# Side-chain swaps in a nanobody against cytidine deaminase

Our target was cytidine deaminase, the enzyme that converts cytidine to uridine. The site on it comprised one face of a helix, the loop that follows, and a neighboring strand and loops.

The target sequence: MDEQVKSKLLEAAAQALENAYSPYSGISVAAAVMDDRGRIFSGVNVENASLGLTICAERNAIARAVADGAKSIEAVLIISSIGAIPPCGACRQVIAEFAMPETPILLAFEGKIIEERTLGELLPDAFKLNRDKGRS

The starting nanobody: ELQLVESGGGLVQAGGSLTVSCAASGRTLRVINEGWSRQAPGKERELVAGINSKGFVYYADTVKGRFTISRDNAKNTLYLQMNSLKPEDTAMYYCAAYVFDSSGKLAYYWGQGTQVTVSG

A model of the two together, with the target as the first chain:
């Protein structure tokens, strides 16, 4: 992946990070995603007192991208205030709805990218329903 | 361009208390997150407490209930109050700040550290 794209993703997520809503854990997470047209969308975690209603940064970023017409997600970058932390299982499944197994997932901490993985490494054999996976 | 200077470290008996502080000087920047990390000899650096610009705080499980992070915005100083200290808390304590610098670029700053030694 182009270093310019990595830098743009990092900066977008970093700019969002201070807006994370994490009164219960104190853990701030921001994500930036790139769509099929190279547009970048960010999101932050939004915690809720009812834990099942907490929405992760990745899901918020993807929801923004889709609401603006994105057809697919081509890259994901995640910044956490506590380390280079991979997405939780639920977020991996949401990413898999819009991204191919080869899609890079970048983990950032302390202002730099610490780890680059692929979606397929993080969620092998992702659950899918009846869809035409071969049309692309 | 931002400078972080830790102070307040020293020798303390187990069960005692100590406050370390981190004074920030230089140009004031848009602060995203600040925190305290520690590193004992032969061990990896560990984030022990953090605070963001909204005042939401994080504590590592190993210090939760014993340590308190706070910030004095008027003095531009970050504090770590450490109570019920154990020999395992012996480490070099570093403050750090995650900021946007004056050019709008992301930057991460570390202090030089202050030694905390807890004797039994």
């Amino acid at each position: 992946m182009d270093e310019q794209v990595k830098s743009k993703l990092l900066e977008a997520a970093a700019q969002a990070l201070e807006n994370a809503y994490s009164p219960y854990s104190g853990i701030s997470v921001a994500a930036a995603v790139m769509d099929d047209r190279g547009r970048i969308f960010s999101g932050v975690n939004v915690e809720n007192a009812s834990l099942g209603l907490t929405i992760c940064a990745e899901r918020n970023a993807i929801a923004r991208a889709v609401a603006d017409g994105a057809k697919s997600i081509e890259a994901v970058l995640i910044i956490s205030s506590i380390g280079a932390i991979p997405p939780c299982g639920a977020c991996r499944q949401v990413i898999a709805e819009f991204a191919m197994p080869e899609t890079p997932i970048l983990l950032a901490f302390e202002g730099k990218i610490i780890e680059e993985r692929t979606l397929g490494e993080l969620l092998p054999d992702a659950f899918k329903l009846n869809r035409d996976k071969g049309r692309s | 361009e931002l400078q972080l200077v830790e102070s307040g470290g020293g020798l303390v008996q187990a069960g005692g208390s100590l406050t370390v502080s981190c004074a920030a000087s230089g140009r004031t920047l848009r602060v995203i997150n600040e925190g305290w990390s520690r590193q004992a000899p032969g061990k990896e650096r560990e984030l022990v407490a953090g605070i963001n610009s909204k005042g939401f705080v994080y504590y590592a499980d190993t210090v939760k209930g014993r340590f308190t992070i706070s910030r004095d915005n008027a003095k531009n100083t970050l504090y770590l109050q450490m109570n019920s200290l154990k020999p395992e808390d012996t480490a070099m304590y570093y403050c750090a700040a995650y900021v946007f610098d004056s050019s709008g670029k992301l930057a991460y700053y570390w202090g030089q550290g202050t030694q905390v030694t807890v004797s039994g």

All structures and outcomes here were computed rather than measured, so each statement about binding is a prediction from a modeled interface. Numbering runs sequentially along each chain, without an antibody scheme.

At the start, the nanobody's CDR1 and CDR3 lay against the target helix, while CDR2 followed the target loop from Y21 to S28. Each round was compared with the current lead, the best design up to that point.

## Round 1: F to V at position 56 and G to E at position 104

This pair of swaps sharply decreased predicted affinity. In CDR2, F56 had rested against target Y21, S22 and P23, while G104 in CDR3 had only grazed target E11. The variant had no reliable modeled pose. Valine may have covered too little of the loop, or glutamate may have repelled E11, but the two effects could not be separated.

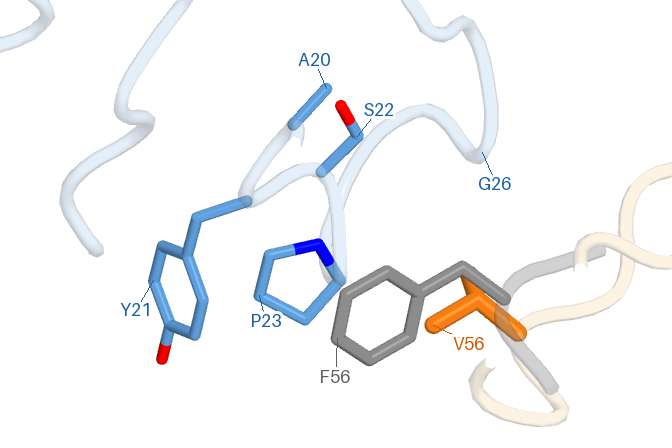
F to V at position 56, with the old side chain in gray, the new one in orange, and target residues including Y21, S22 and P23 in blue. Only one of the repeated predictions is pictured each time, with dashes for its possible hydrogen bonds; the text counts only contacts that most of the models share.

## Round 2: F to D at position 100

With aspartate at this CDR3 position, predicted affinity was much lower. F100 had covered A14 and Q15 on the target helix. The variant could not be placed with confidence, but a short, charged group was plausibly a poor substitute for a ring lying against alanine.

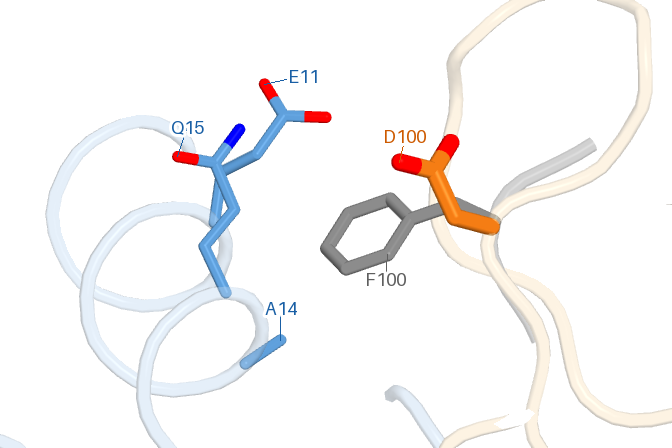
F to D at position 100, laid onto the earlier design's pose beside target E11, A14 and Q15.

## Round 3: Y to V at position 58

Predicted affinity decreased steeply when valine replaced this CDR2 tyrosine. Y58 had spanned target G26, I27 and I82, bridging two loops. No dependable pose emerged for the variant. Since valine is also hydrophobic, the result suggested that reach or ring shape mattered here.

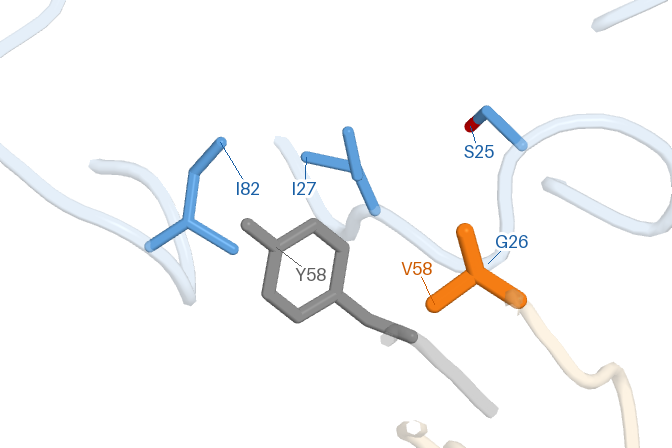
Y to V at position 58, near target G26, I27 and I82.

## Round 4: I to K at position 32

Lysine in this CDR1 position gave far lower predicted affinity, and the starting design remained the current lead. I32 had leaned on target L17 and E18. You might expect lysine to pair with that glutamate, but the variant's pose was uncertain. Losing compact, nonpolar contact with the leucine may have outweighed any attraction.

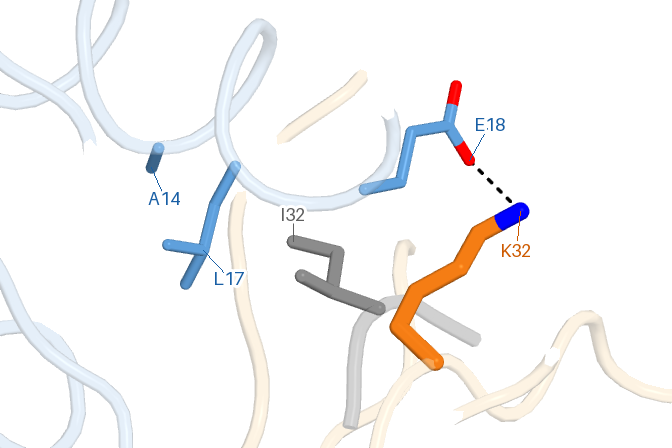
I to K at position 32, facing target A14, L17 and E18.

## Round 5: N to Y at position 33

Predicted affinity increased greatly with tyrosine, and this variant became the current lead. In CDR1, N33 had scarcely reached target S81, whereas Y33 pressed against both S81 and L17. The ring probably filled space that asparagine had left open. The gain came even though binder Y98 lost its contact with target E110 and its hydrogen bond to the G111 backbone, and binder L106 lost touch with G111.

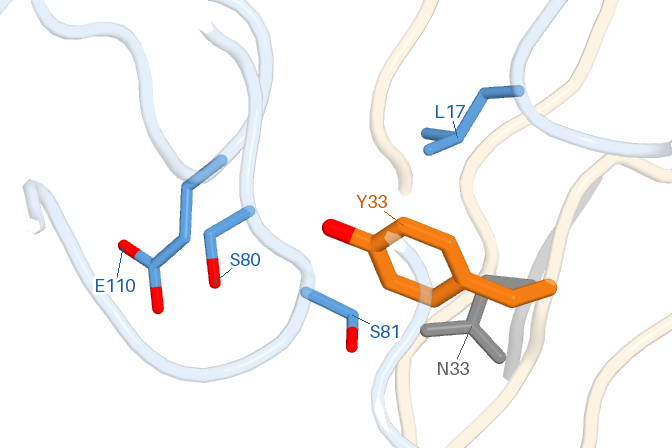
N to Y at position 33, among target L17, S80, S81 and E110.

## Round 6: Y to H at position 98

Histidine here left predicted affinity lower than that of the new lead. In CDR3, Y98 had sat against target L17 and G111, while H98 only brushed those residues and I79. The smaller, more polar ring seemed a poorer match for this largely nonpolar patch.

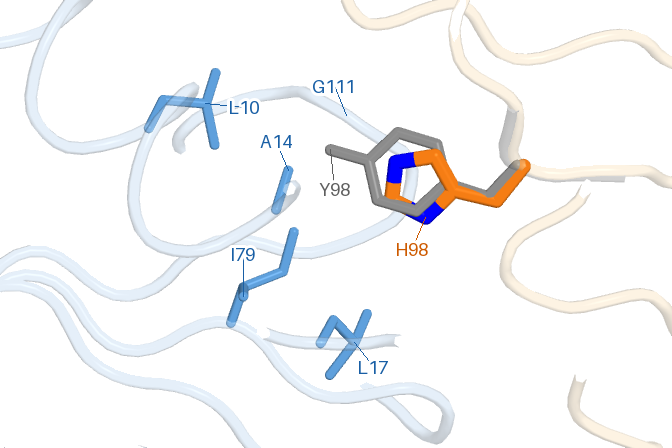
Y to H at position 98, beside target L17, I79 and G111.

## Round 7: Y to R at position 58

The swap to arginine brought a large decrease in predicted affinity. Tyrosine had contacted target G26, I27 and I82, and the model offered no trustworthy arrangement for its replacement. Arginine had ample length, but its charged tip was probably ill suited to two isoleucines.

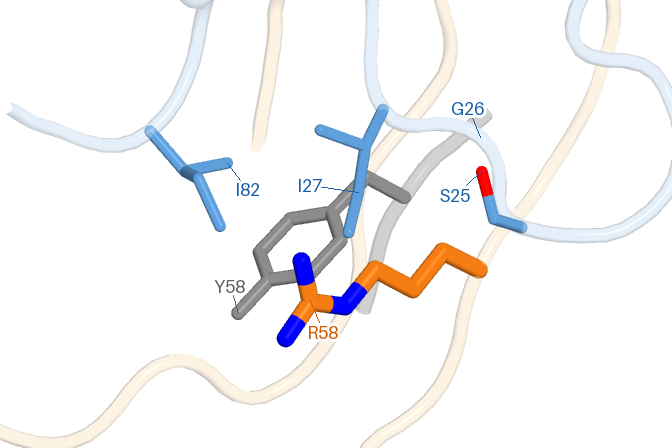
Y to R at position 58, with target G26, I27 and I82.

## Round 8: Y to K at position 58 and F to K at position 100

With both lysines, predicted affinity was far lower. The swaps removed one ring from target G26, I27 and I82 and another from target A14 and Q15, leaving the pose unresolved. Flexible, charged chains likely replaced that packing poorly, though neither swap could be blamed alone.

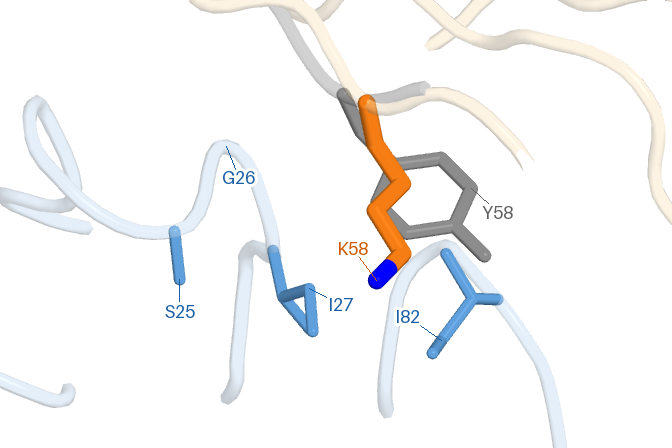
Y to K at position 58, next to target G26, I27 and I82.

## Round 9: Y to R at position 33

Predicted affinity decreased greatly with arginine in place of the tyrosine. R33 still met target S81 but no longer L17, while binder Y98 regained contact with target E110. A compact ring may have fitted this space better than a long, charged chain.

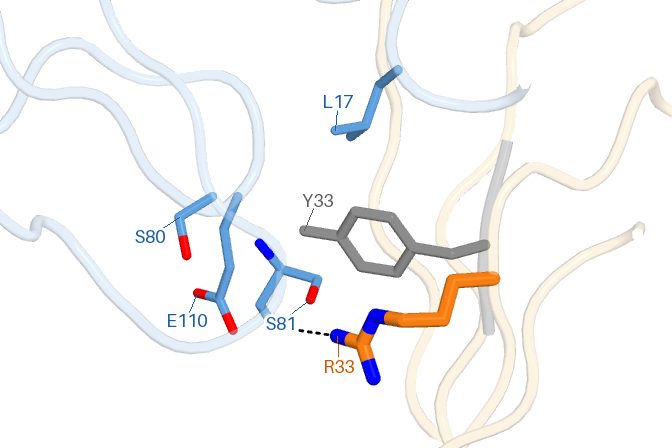
Y to R at position 33, near target L17, S81 and E110.

## Round 10: Y to H at position 33 and Y to F at position 98

Together these swaps increased predicted affinity, and both were carried forward. H33 kept the contact with target S81 but gave up L17, so touching L17 from this position was evidently dispensable. F98 retained target L17 and G111 and added I79. Dropping the hydroxyl may have suited that nonpolar patch, but neither swap was tested alone.

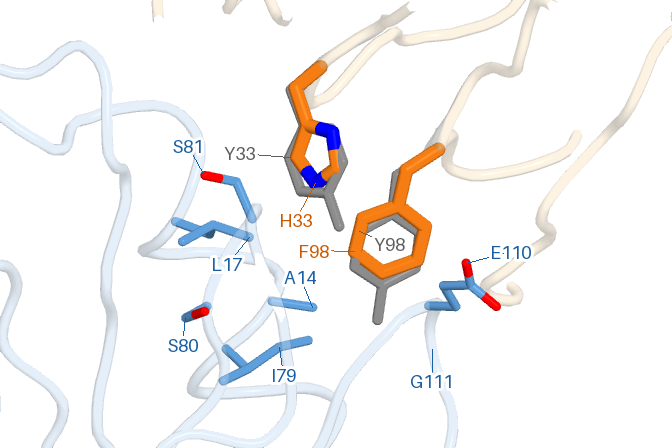
Y to H at position 33 and Y to F at position 98, with target L17, I79, S81 and G111.

## Round 11: Y to H at position 58 and Y to H at position 108

Predicted affinity was much lower with these two histidines. H58 still contacted target G26, I27 and I82. In CDR3, H108 kept tyrosine's contact with target E110 and added a hydrogen bond to it. Meanwhile, binder F98 gained E110 and lost L17 on the target. That loss of nonpolar packing may have contributed, although the swapped residues' own contacts did not explain the drop.

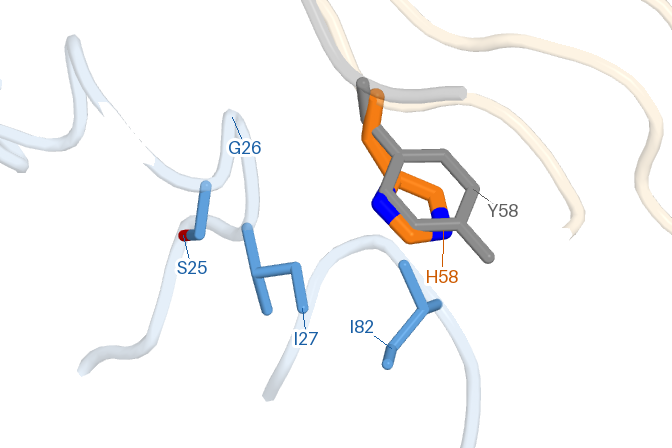
Y to H at position 58 in the double swap, beside target G26, I27 and I82.

## Round 12: Y to H at position 58

On its own, this histidine also decreased predicted affinity, though less severely. H58 kept tyrosine's three partners and formed a hydrogen bond to the backbone of target S25, while binder R30 lost one to target Q15. The smaller, more polar ring perhaps covered the isoleucines less well. The milder loss suggested that H108 had added to the cost in the previous round.

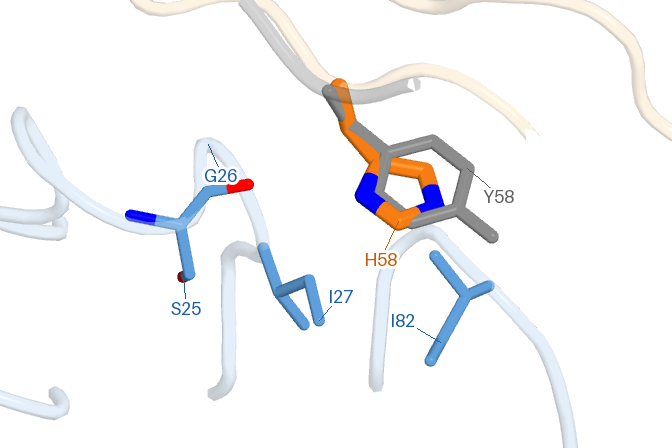
Y to H at position 58 alone, with target S25, G26, I27 and I82.

## Round 13: F to E at position 56

Glutamate gave lower predicted affinity than the current lead. E56 stayed against target S22 and P23 and hydrogen-bonded to the S22 backbone, but lost Y21. Binder K54 gained hydrogen bonds to the backbone of target N19 and A20, and binder R30 settled against target E18. These additions apparently could not make up for a ring beside Y21.

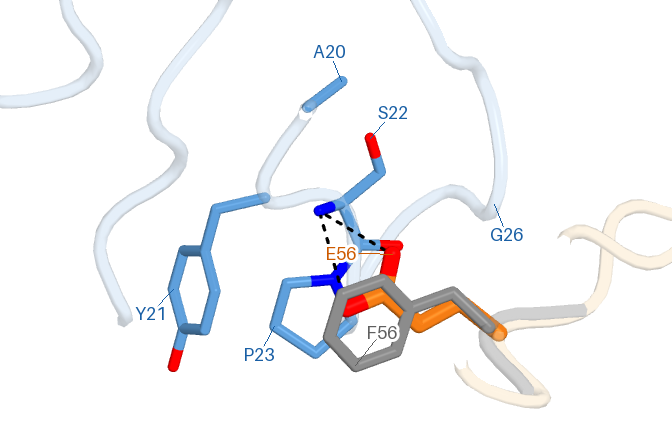
F to E at position 56, along target Y21, S22 and P23.

## Round 14: L to F at position 106

Predicted affinity was higher with phenylalanine, which joined the current lead. In CDR3, L106 had touched target L10 and A14, whereas F106 lay across A14 and Q15. Binder R30 also gained packing against target E18. The broader ring may have covered the helix face more effectively.

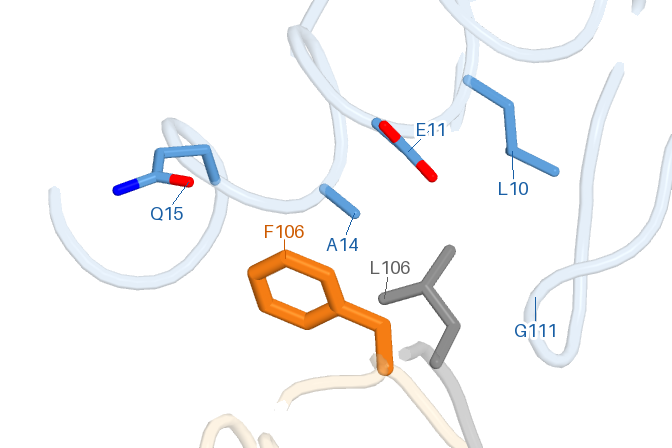
L to F at position 106, against target L10, A14 and Q15.

## Round 15: S to Y at position 53

Tyrosine at this CDR2 position sharply decreased predicted affinity and was not kept. S53 had only skimmed target E18, and Y53 made fuller contact with it. That contact alone did not explain the loss, though a bulky ring may have crowded the glutamate or shielded it from water.

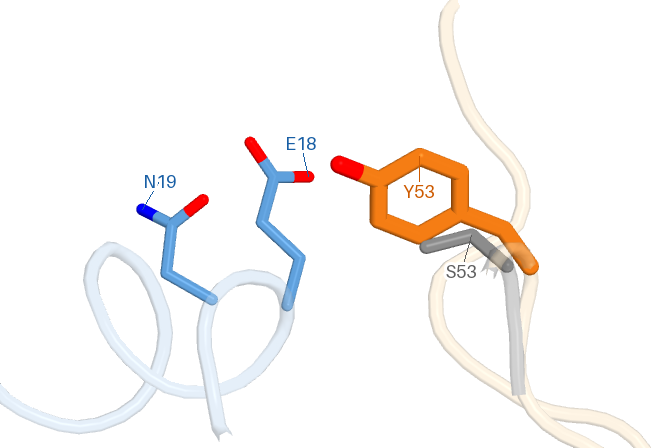
S to Y at position 53, beside target E18 and N19.

## The resulting design: H33, F98 and F106

The best design overall came from round 14, with far higher predicted affinity than the start. It carried N to H at position 33, Y to F at position 98 and L to F at position 106.

Its sequence: ELQLVESGGGLVQAGGSLTVSCAASGRTLRVIHEGWSRQAPGKERELVAGINSKGFVYYADTVKGRFTISRDNAKNTLYLQMNSLKPEDTAMYYCAAFVFDSSGKFAYYWGQGTQVTVSG

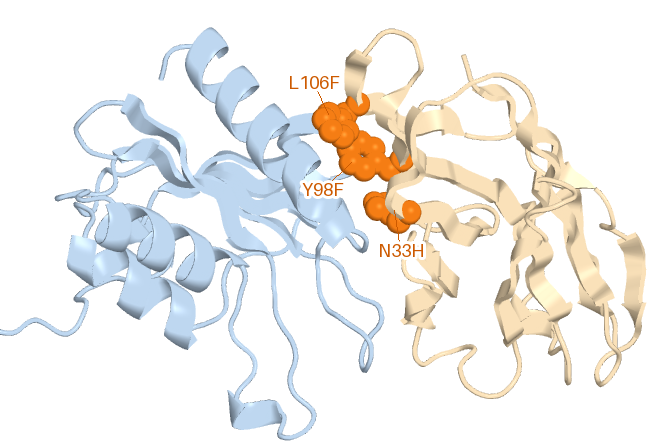
The whole final complex, with the target in pale blue, the binder in pale orange, and side chains that differ from the start as orange spheres.

So what did this target want from a binder? The predictions favored aromatic rings on its nonpolar patches. In the confidently modeled final interface, binder F56 covered target Y21 to P23, Y58 bridged G26, I27 and I82, F98 met A14, L17, I79 and G111, and F106 lay over A14 and Q15. They also favored nonpolar I32 beside target L17, and a ring at position 33 against target S81, either tyrosine or, when paired with F98, histidine.

Around that core, binder R30 formed a salt bridge with target E18, N52 hydrogen-bonded to target S28, and Y108 rested on target E110. Keeping F100 was favored earlier, although it was no longer a main contact at the end.

The predictions argued against charge at binder positions 32, 33, 56, 58 and 100, against smaller or more polar replacements for the rings at 58 and 98, and against a bulky ring at 53. Extra hydrogen bonds did not rescue the variants that gave up a well-placed phenylalanine or tyrosine.